# Designing an antibody Fv against a Rhodanobacter DUF2188 protein

The target is a DUF2188 domain-containing protein from Rhodanobacter, possibly a single domain of it. The site spans a helix, the neighbouring strands and their loops.

Target sequence: MMVYTVKQNESGLWCIRTMSATLADGLQLGAAIRQARDAARAEHLESGLVTRVEMHGADVIVPLAHYQASQDTWTGATA

Starting Fv: VH: QITLKESGPTLVKPTQTLTLTCTFSGFSHDTRRILFSWIRQPPGKALEWLALILGNQQLDNNPSLKSRLTVTKDTSKNQVVLTMTNMDPVDTATYYCARFYSPLYAGYWGQGTLVTVSS VL: DIQMTQSPSSLSTSVGDRVTITCRASQGIGEDLAWYQQKPGKAPKLLIYEASDLHSGVASRFSGSGSGTDFTFTISSLQPEDVATYFCQQSLSNPFTFGQGTKLEIK

A model of the two together, with the target as the first chain:
Amino acid sequence: MMVYTVKQNESGLWCIRTMSATLADGLQLGAAIRQARDAARAEHLESGLVTRVEMHGADVIVPLAHYQASQDTWTGATA
Amino acid sequence: QITLKESGPTLVKPTQTLTLTCTFSGFSHDTRRILFSWIRQPPGKALEWLALILGNQQLDNNPSLKSRLTVTKDTSKNQVVLTMTNMDPVDTATYYCARFYSPLYAGYWGQGTLVTVSS
Amino acid sequence: DIQMTQSPSSLSTSVGDRVTITCRASQGIGEDLAWYQQKPGKAPKLLIYEASDLHSGVASRFSGSGSGTDFTFTISSLQPEDVATYFCQQSLSNPFTFGQGTKLEIK
Repeated sequence: MMVYTVKQNESGLWCIRTMSATLADGLQLGAAIRQARDAARAEHLESGLVTRVEMHGADVIVPLAHYQASQDTWTGATA
Repeated sequence: QITLKESGPTLVKPTQTLTLTCTFSGFSHDTRRILFSWIRQPPGKALEWLALILGNQQLDNNPSLKSRLTVTKDTSKNQVVLTMTNMDPVDTATYYCARFYSPLYAGYWGQGTLVTVSS
Repeated sequence: DIQMTQSPSSLSTSVGDRVTITCRASQGIGEDLAWYQQKPGKAPKLLIYEASDLHSGVASRFSGSGSGTDFTFTISSLQPEDVATYFCQQSLSNPFTFGQGTKLEIK
């Protein structure tokens, strides 16, 4: 399983990370979410791995997307 | 079900500070993971997004208003609070609290509260 | 800021007619666009997100399409309860800007 993390830096801009790398930084939030989703979906389609997108707040983690063999999901903050 | 309700003063004098409270209910018990936003609409004009908050962290705000606004959230009271300093007649608008989804779209809205700024 | 321009600004048609409203972004926004309906004195209601996906509980006569800079909102067969103002909104870049609205009326 591969996790893409969207996180805000101290300047207020956003980055996208995996366990092994920073994929992008200096982004607006909407762009970071879009690019992380696109990367996670592309990885899932190419490799077949389960992939996830998470937004990391200061004290909370918000699931944003989850790609797996049985379904693709786009999720928001929990209801 | 899910409800959002704005409350606060309906009339404010220029230069005063506006404080509006959004009370929310009908969500799951973990509202720290819910994105809330303030959005306003001047009479007869386009909606204007103000700020986005998650947990106790203000994530983003409208750059044109950054120095004037603060948004906080108290999940123990089920409230999101907007504070906006140095009010001016151009800030007259209906103010909405909204629940944002990911991607960033406002899926649930409060009824709104009209705030008039005049002497 | 990304400017969102809607056309037309107002529209008057008959029940049963097909309605088309367009929204143009001042720069590419991919599919990061939503459509809202707002009735007088009421808060907006989300109809469509991600340019084409219907929000839960929204009637199937509403649809959206487009990507990049040009987007279209369609009501396949206008109903009396569809009298409202319709707005687009981009969610790519802060501030998340809205179109000026299209007022829809019935003849």

All structures and binding effects here come from computation, not measurement. Binder residues are marked HC (heavy chain) or LC (light chain), and unmarked residues belong to the target. Numbering is sequential along each chain.

## Around HC CDR1 and CDR3

Is aspartate in place of HC Leu35, which rests against the target's Met55, likely to strengthen binding? No, it probably weakens it greatly, and the starting design remains the template. The mutant cannot be placed reliably on the target, perhaps because a charge is costly to bury beside methionine.

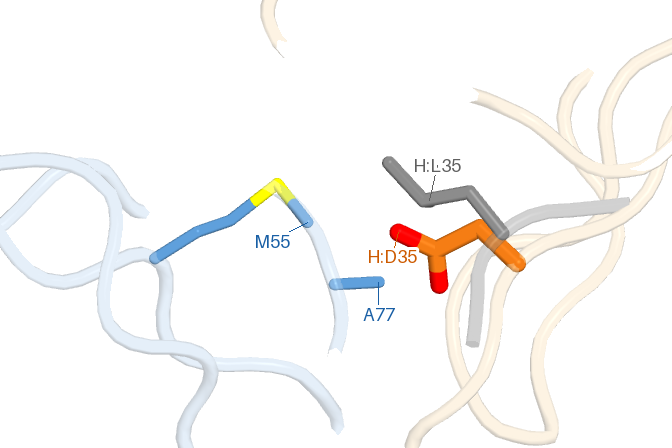
Aspartate (orange) in place of HC Leu35 (gray), laid onto the template's pose, with target Met55 and Ala77 (blue). These views use one predicted model apiece and draw its polar contacts as dashes; some don't hold up in repeat predictions, and the text doesn't count them.

Is binding gained or reduced with proline in place of HC Arg33, which contacts Val60 and hydrogen-bonds to the Ile61 backbone? Reduced, by prediction. Proline makes no lasting contact, the pose shifts, and hydrogen bonds to Gln8 and Ala31 disappear. Its ring probably lacks the reach of arginine and may strain the loop.

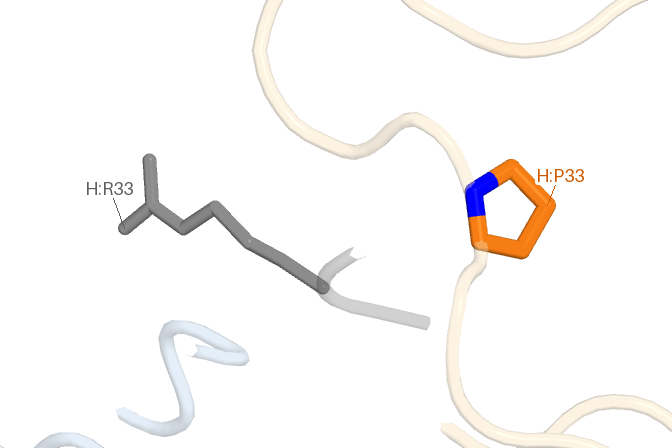
Proline in place of HC Arg33, with the template laid onto the new pose.

Would you keep or drop the mutant with arginine in place of HC Ser102, which only grazes Ile33, Leu64 and Trp74 through Ala77? Either way; predicted binding hardly shifts, so the template stands. Arginine lies against Val62 and Leu64, where the cost of sheltering its charge may cancel the added contact.

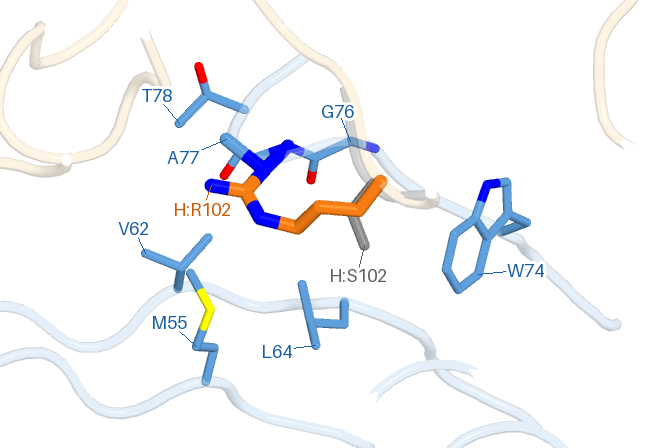
Arginine in place of HC Ser102, with target residues including Val62, Leu64 and Trp74.

Is valine in place of HC Leu35, the partner of Met55, likely to strengthen binding? No, it is probably neutral. Valine only just reaches Met55, which suggests that nonpolar character matters more here than a snug fit.

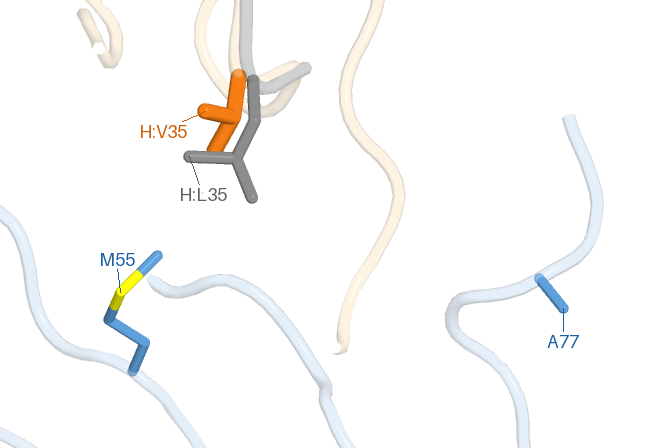
Valine in place of HC Leu35, near target Met55 and Ala77.

Is binding gained or reduced with glutamate in place of HC Leu35, against Met55, plus proline in place of HC Ser102, loosely beside Ile33 and Leu64? Sharply reduced, in the model, and no dependable pose emerges. The aspartate result casts suspicion on the acid, but proline may contribute.

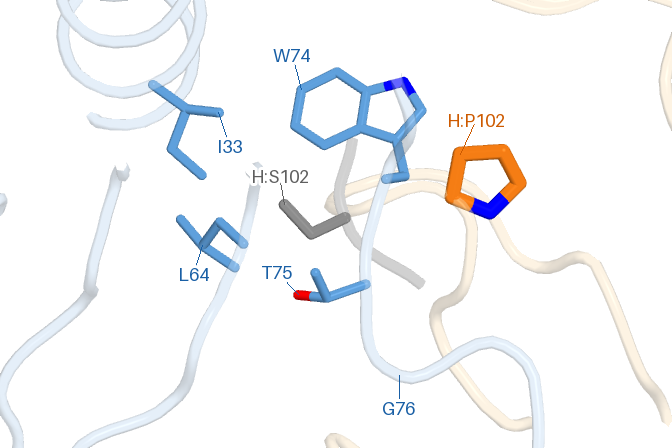
Proline in place of HC Ser102, with target residues including Ile33, Leu64 and Trp74.

Would you keep methionine in place of HC Phe100, which has no stable target contact? Keep it; predicted binding improves, and this mutant becomes the template. Methionine makes no stable contact either, while HC Pro103 moves from Trp74 to Leu64 and HC Gln57 loses its bond to Gln8. The benefit may be indirect, with a flexible side chain letting the loop settle.

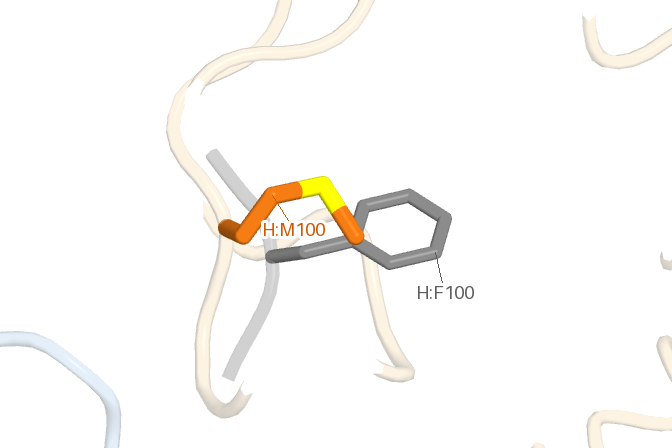
Methionine in place of HC Phe100.

Is asparagine in place of HC Tyr101, which brushes Trp74 and Ala77, likely to strengthen binding? No, it is probably neutral and is not carried forward. Asparagine loses those faint contacts, so they appear to contribute little.

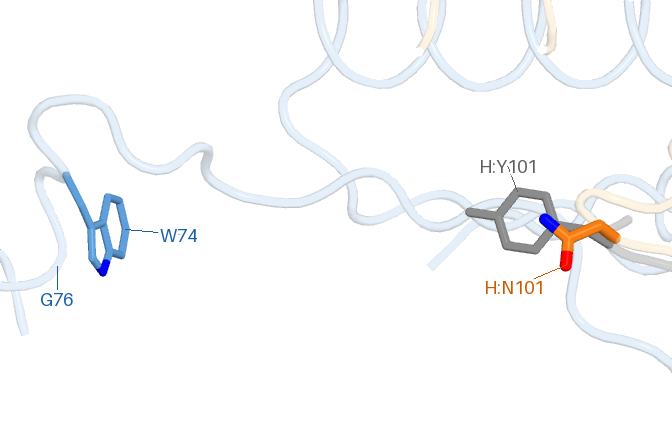
Asparagine in place of HC Tyr101, near target Trp74 and Gly76.

## The patch around target Val60 and Val62

Is binding gained or reduced with leucines in place of both HC Arg33, which leans on Val60, and HC Gln57, which hydrogen-bonds to the Ala58 backbone? Reduced, as computed. HC Leu33 meets Val62 instead, and HC Leu57 merely skims Gly57. Losing polar side chains may hurt, but the two effects cannot be separated.

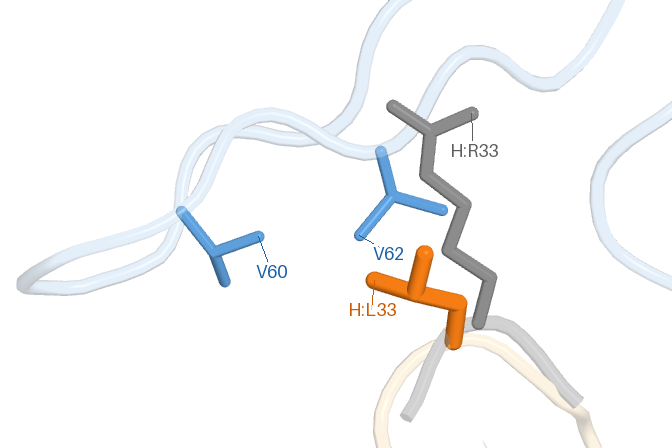
Leucine in place of HC Arg33, near target Val60 and Val62, with the template laid onto the new pose.

Would you keep asparagine in place of HC Leu54, which sits against Val60 and Val62? Drop it; predicted binding suffers badly. Asparagine makes only glancing contact with these valines, Met55 and Gly57. A polar amide is probably a poor cover for this greasy surface.

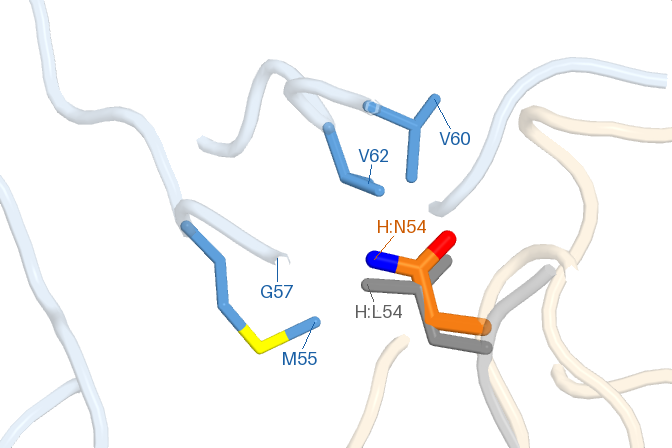
Asparagine in place of HC Leu54, near target Met55, Gly57, Val60 and Val62.

## The CDR3 loops and the target helix

Is valine in place of LC Ser91, in faint contact with Gly30, likely to strengthen binding? Yes, likely, and it joins the template. Valine's contact with Gly30 is also faint, but HC Asp60 now meets Leu29. The direct contacts do not explain the gain, which might come from firmer packing within the Fv.

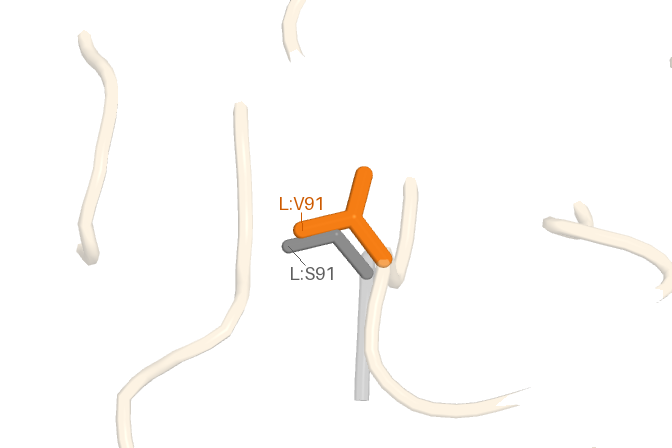
Valine in place of LC Ser91.

Is binding gained or reduced with phenylalanine in place of HC Ser102, now grazing Arg37, plus proline in place of HC Ala106, which has no regular target partner? Reduced, the model suggests. Phenylalanine lies against Trp74 and Gly76, while proline finds no partner. Either the bulk or the stiffness could disturb the loop.

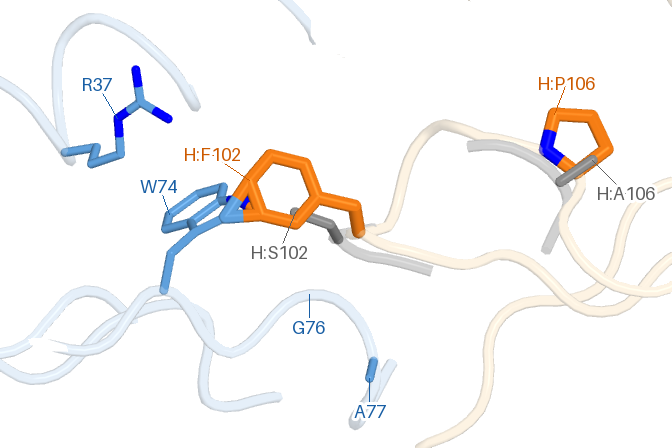
Phenylalanine and proline in place of HC Ser102 and HC Ala106, with target Arg37, Trp74, Gly76 and Ala77.

Would you keep glutamate in place of HC Pro103, which nestles against Ile33 and Leu64? Drop it; binding is expected to suffer greatly. Glutamate retains both contacts and adds a salt bridge to Arg37, so contacts alone do not explain the loss. Proline may hold the loop in shape, and a charge may sit poorly between hydrophobic residues.

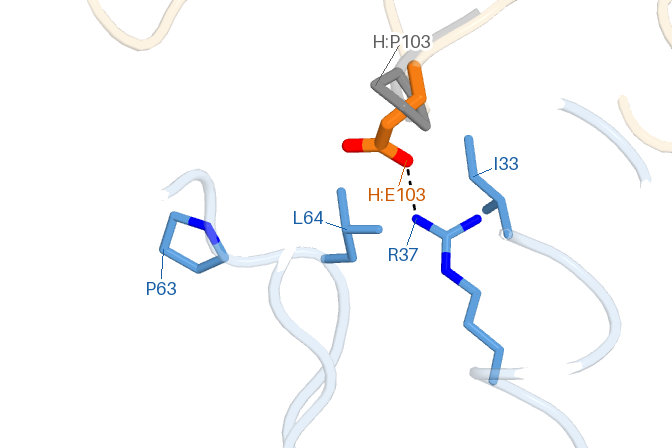
Glutamate in place of HC Pro103, near target Ile33, Arg37, Pro63 and Leu64.

## The polar residues around the site

Is phenylalanine in place of HC Gln57, which touches Gly57 and Ala58 and hydrogen-bonds to the latter's backbone, likely to strengthen binding? No, it probably weakens it severely. The ring touches Ala58 but cannot make that bond, and neighbouring HC residues lose their hold on Trp14 and Leu29. This target loop seems to suit a slender, polar partner.

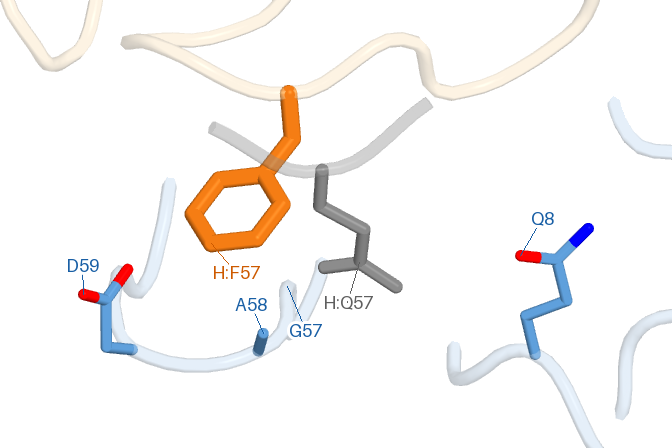
Phenylalanine in place of HC Gln57, near target Gln8, Gly57, Ala58 and Asp59.

Is binding gained or reduced with tyrosine in place of LC Asn94, whose backbone hydrogen-bonds to Gln28? Reduced, by prediction. Tyrosine rests on Leu29, but the Gln28 bond goes, as do HC Asp60's contacts with Trp14 and Leu29. The large ring may crowd the junction of the two chains.

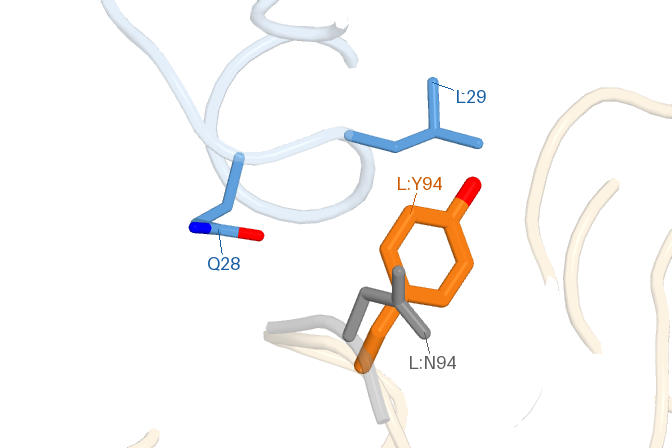
Tyrosine in place of LC Asn94, near target Gln28 and Leu29.

Would you keep tryptophan in place of LC Glu31, which forms a salt bridge with Arg34? Drop it; modelled binding suffers. Tryptophan lies against Arg34, while LC Asp32 loses its packing there. An aromatic surface apparently cannot make up for the lost charge pair.

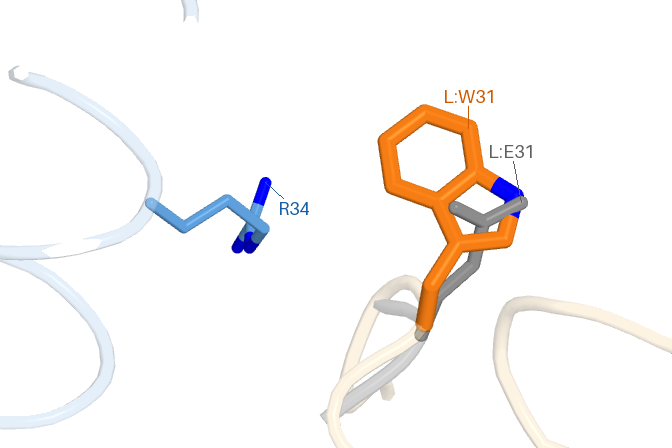
Tryptophan in place of LC Glu31, beside target Arg34.

Is binding likely to strengthen with serine in place of LC Gly30, which has no consistent target contact, plus tyrosine in place of LC Ser93, which touches and hydrogen-bonds to Gln28? Yes, likely, and both enter the template. Serine only brushes Arg34, and tyrosine skims Gln28 and Ala31. Among other shifts, HC Gln57 regains its bond to Gln8 and LC Leu92 reaches Arg34. The gain may be indirect, and neither substitution can be credited alone.

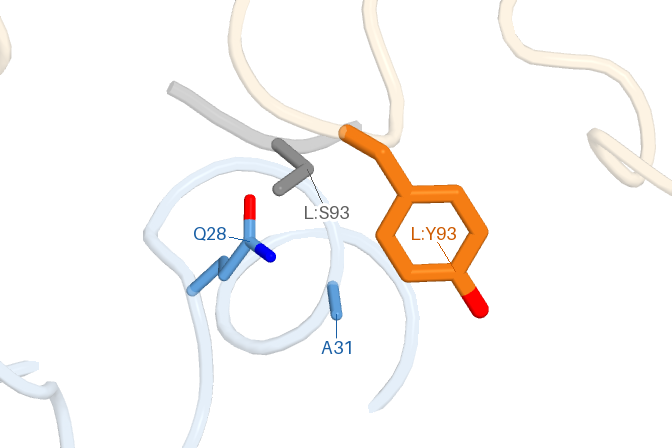
Tyrosine in place of LC Ser93, near target Gln28 and Ala31.

Is binding gained or reduced with lysine in place of HC Arg33, which lies along Val60? Neither; predicted binding is about the same, and arginine stays. Lysine preserves the Val60 contact, though HC Leu35 parts from Val62. Either long, positively charged side chain seems to serve.

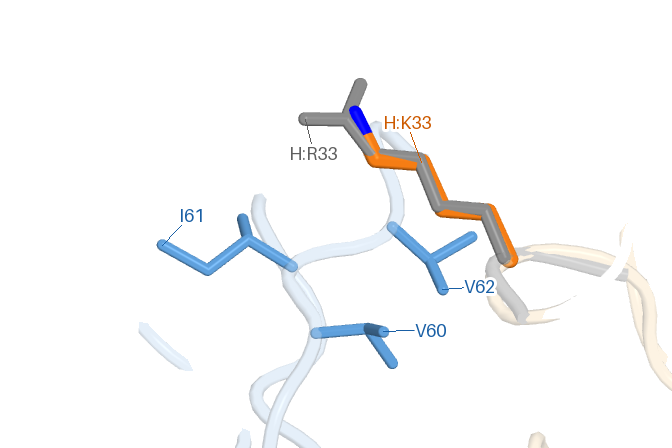
Lysine in place of HC Arg33, near target Val60, Ile61 and Val62.

## The whole interface

The best design carries methionine in place of HC Phe100, serine in place of LC Gly30, valine in place of LC Ser91 and tyrosine in place of LC Ser93. It is predicted to bind far better than the starting Fv, and its interface is modelled with confidence.

Final Fv: VH: QITLKESGPTLVKPTQTLTLTCTFSGFSHDTRRILFSWIRQPPGKALEWLALILGNQQLDNNPSLKSRLTVTKDTSKNQVVLTMTNMDPVDTATYYCARMYSPLYAGYWGQGTLVTVSS VL: DIQMTQSPSSLSTSVGDRVTITCRASQGISEDLAWYQQKPGKAPKLLIYEASDLHSGVASRFSGSGSGTDFTFTISSLQPEDVATYFCQQVLYNPFTFGQGTKLEIK

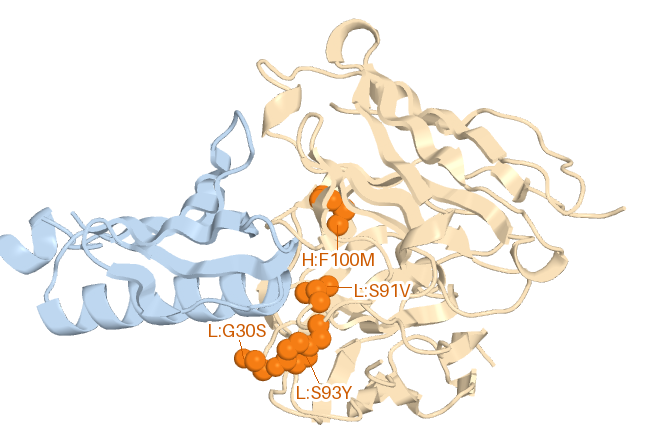
The final complex, with the target pale blue, the binder pale orange and the substituted side chains as orange spheres.

What does this target want from a binder? The predictions favor a nonpolar centre: leucine or valine at HC 35 beside Met55, HC Leu54 over Val60 and Val62, and HC Pro103 against Ile33 and Leu64. HC Leu59 on Trp14 and HC Leu104 on Leu29 and Ile33 extend that surface, though neither is varied here.

Around the centre, they favor a long basic side chain at HC 33, a hydrogen-bonding glutamine at HC 57 and a compact asparagine at LC 94. Acids appear to suit the helix arginines: glutamate outperforms tryptophan at LC 31, and in the final model LC Asp32 pairs with Arg34 and LC Glu50 with both Arg34 and Arg37.

The predictions argue against acids or polar amides at the central positions tested, proline at HC 33, and large rings at HC 57, LC 31 and LC 94. They favor preserving the main contacts while adjusting nearby positions that have little direct hold on the target.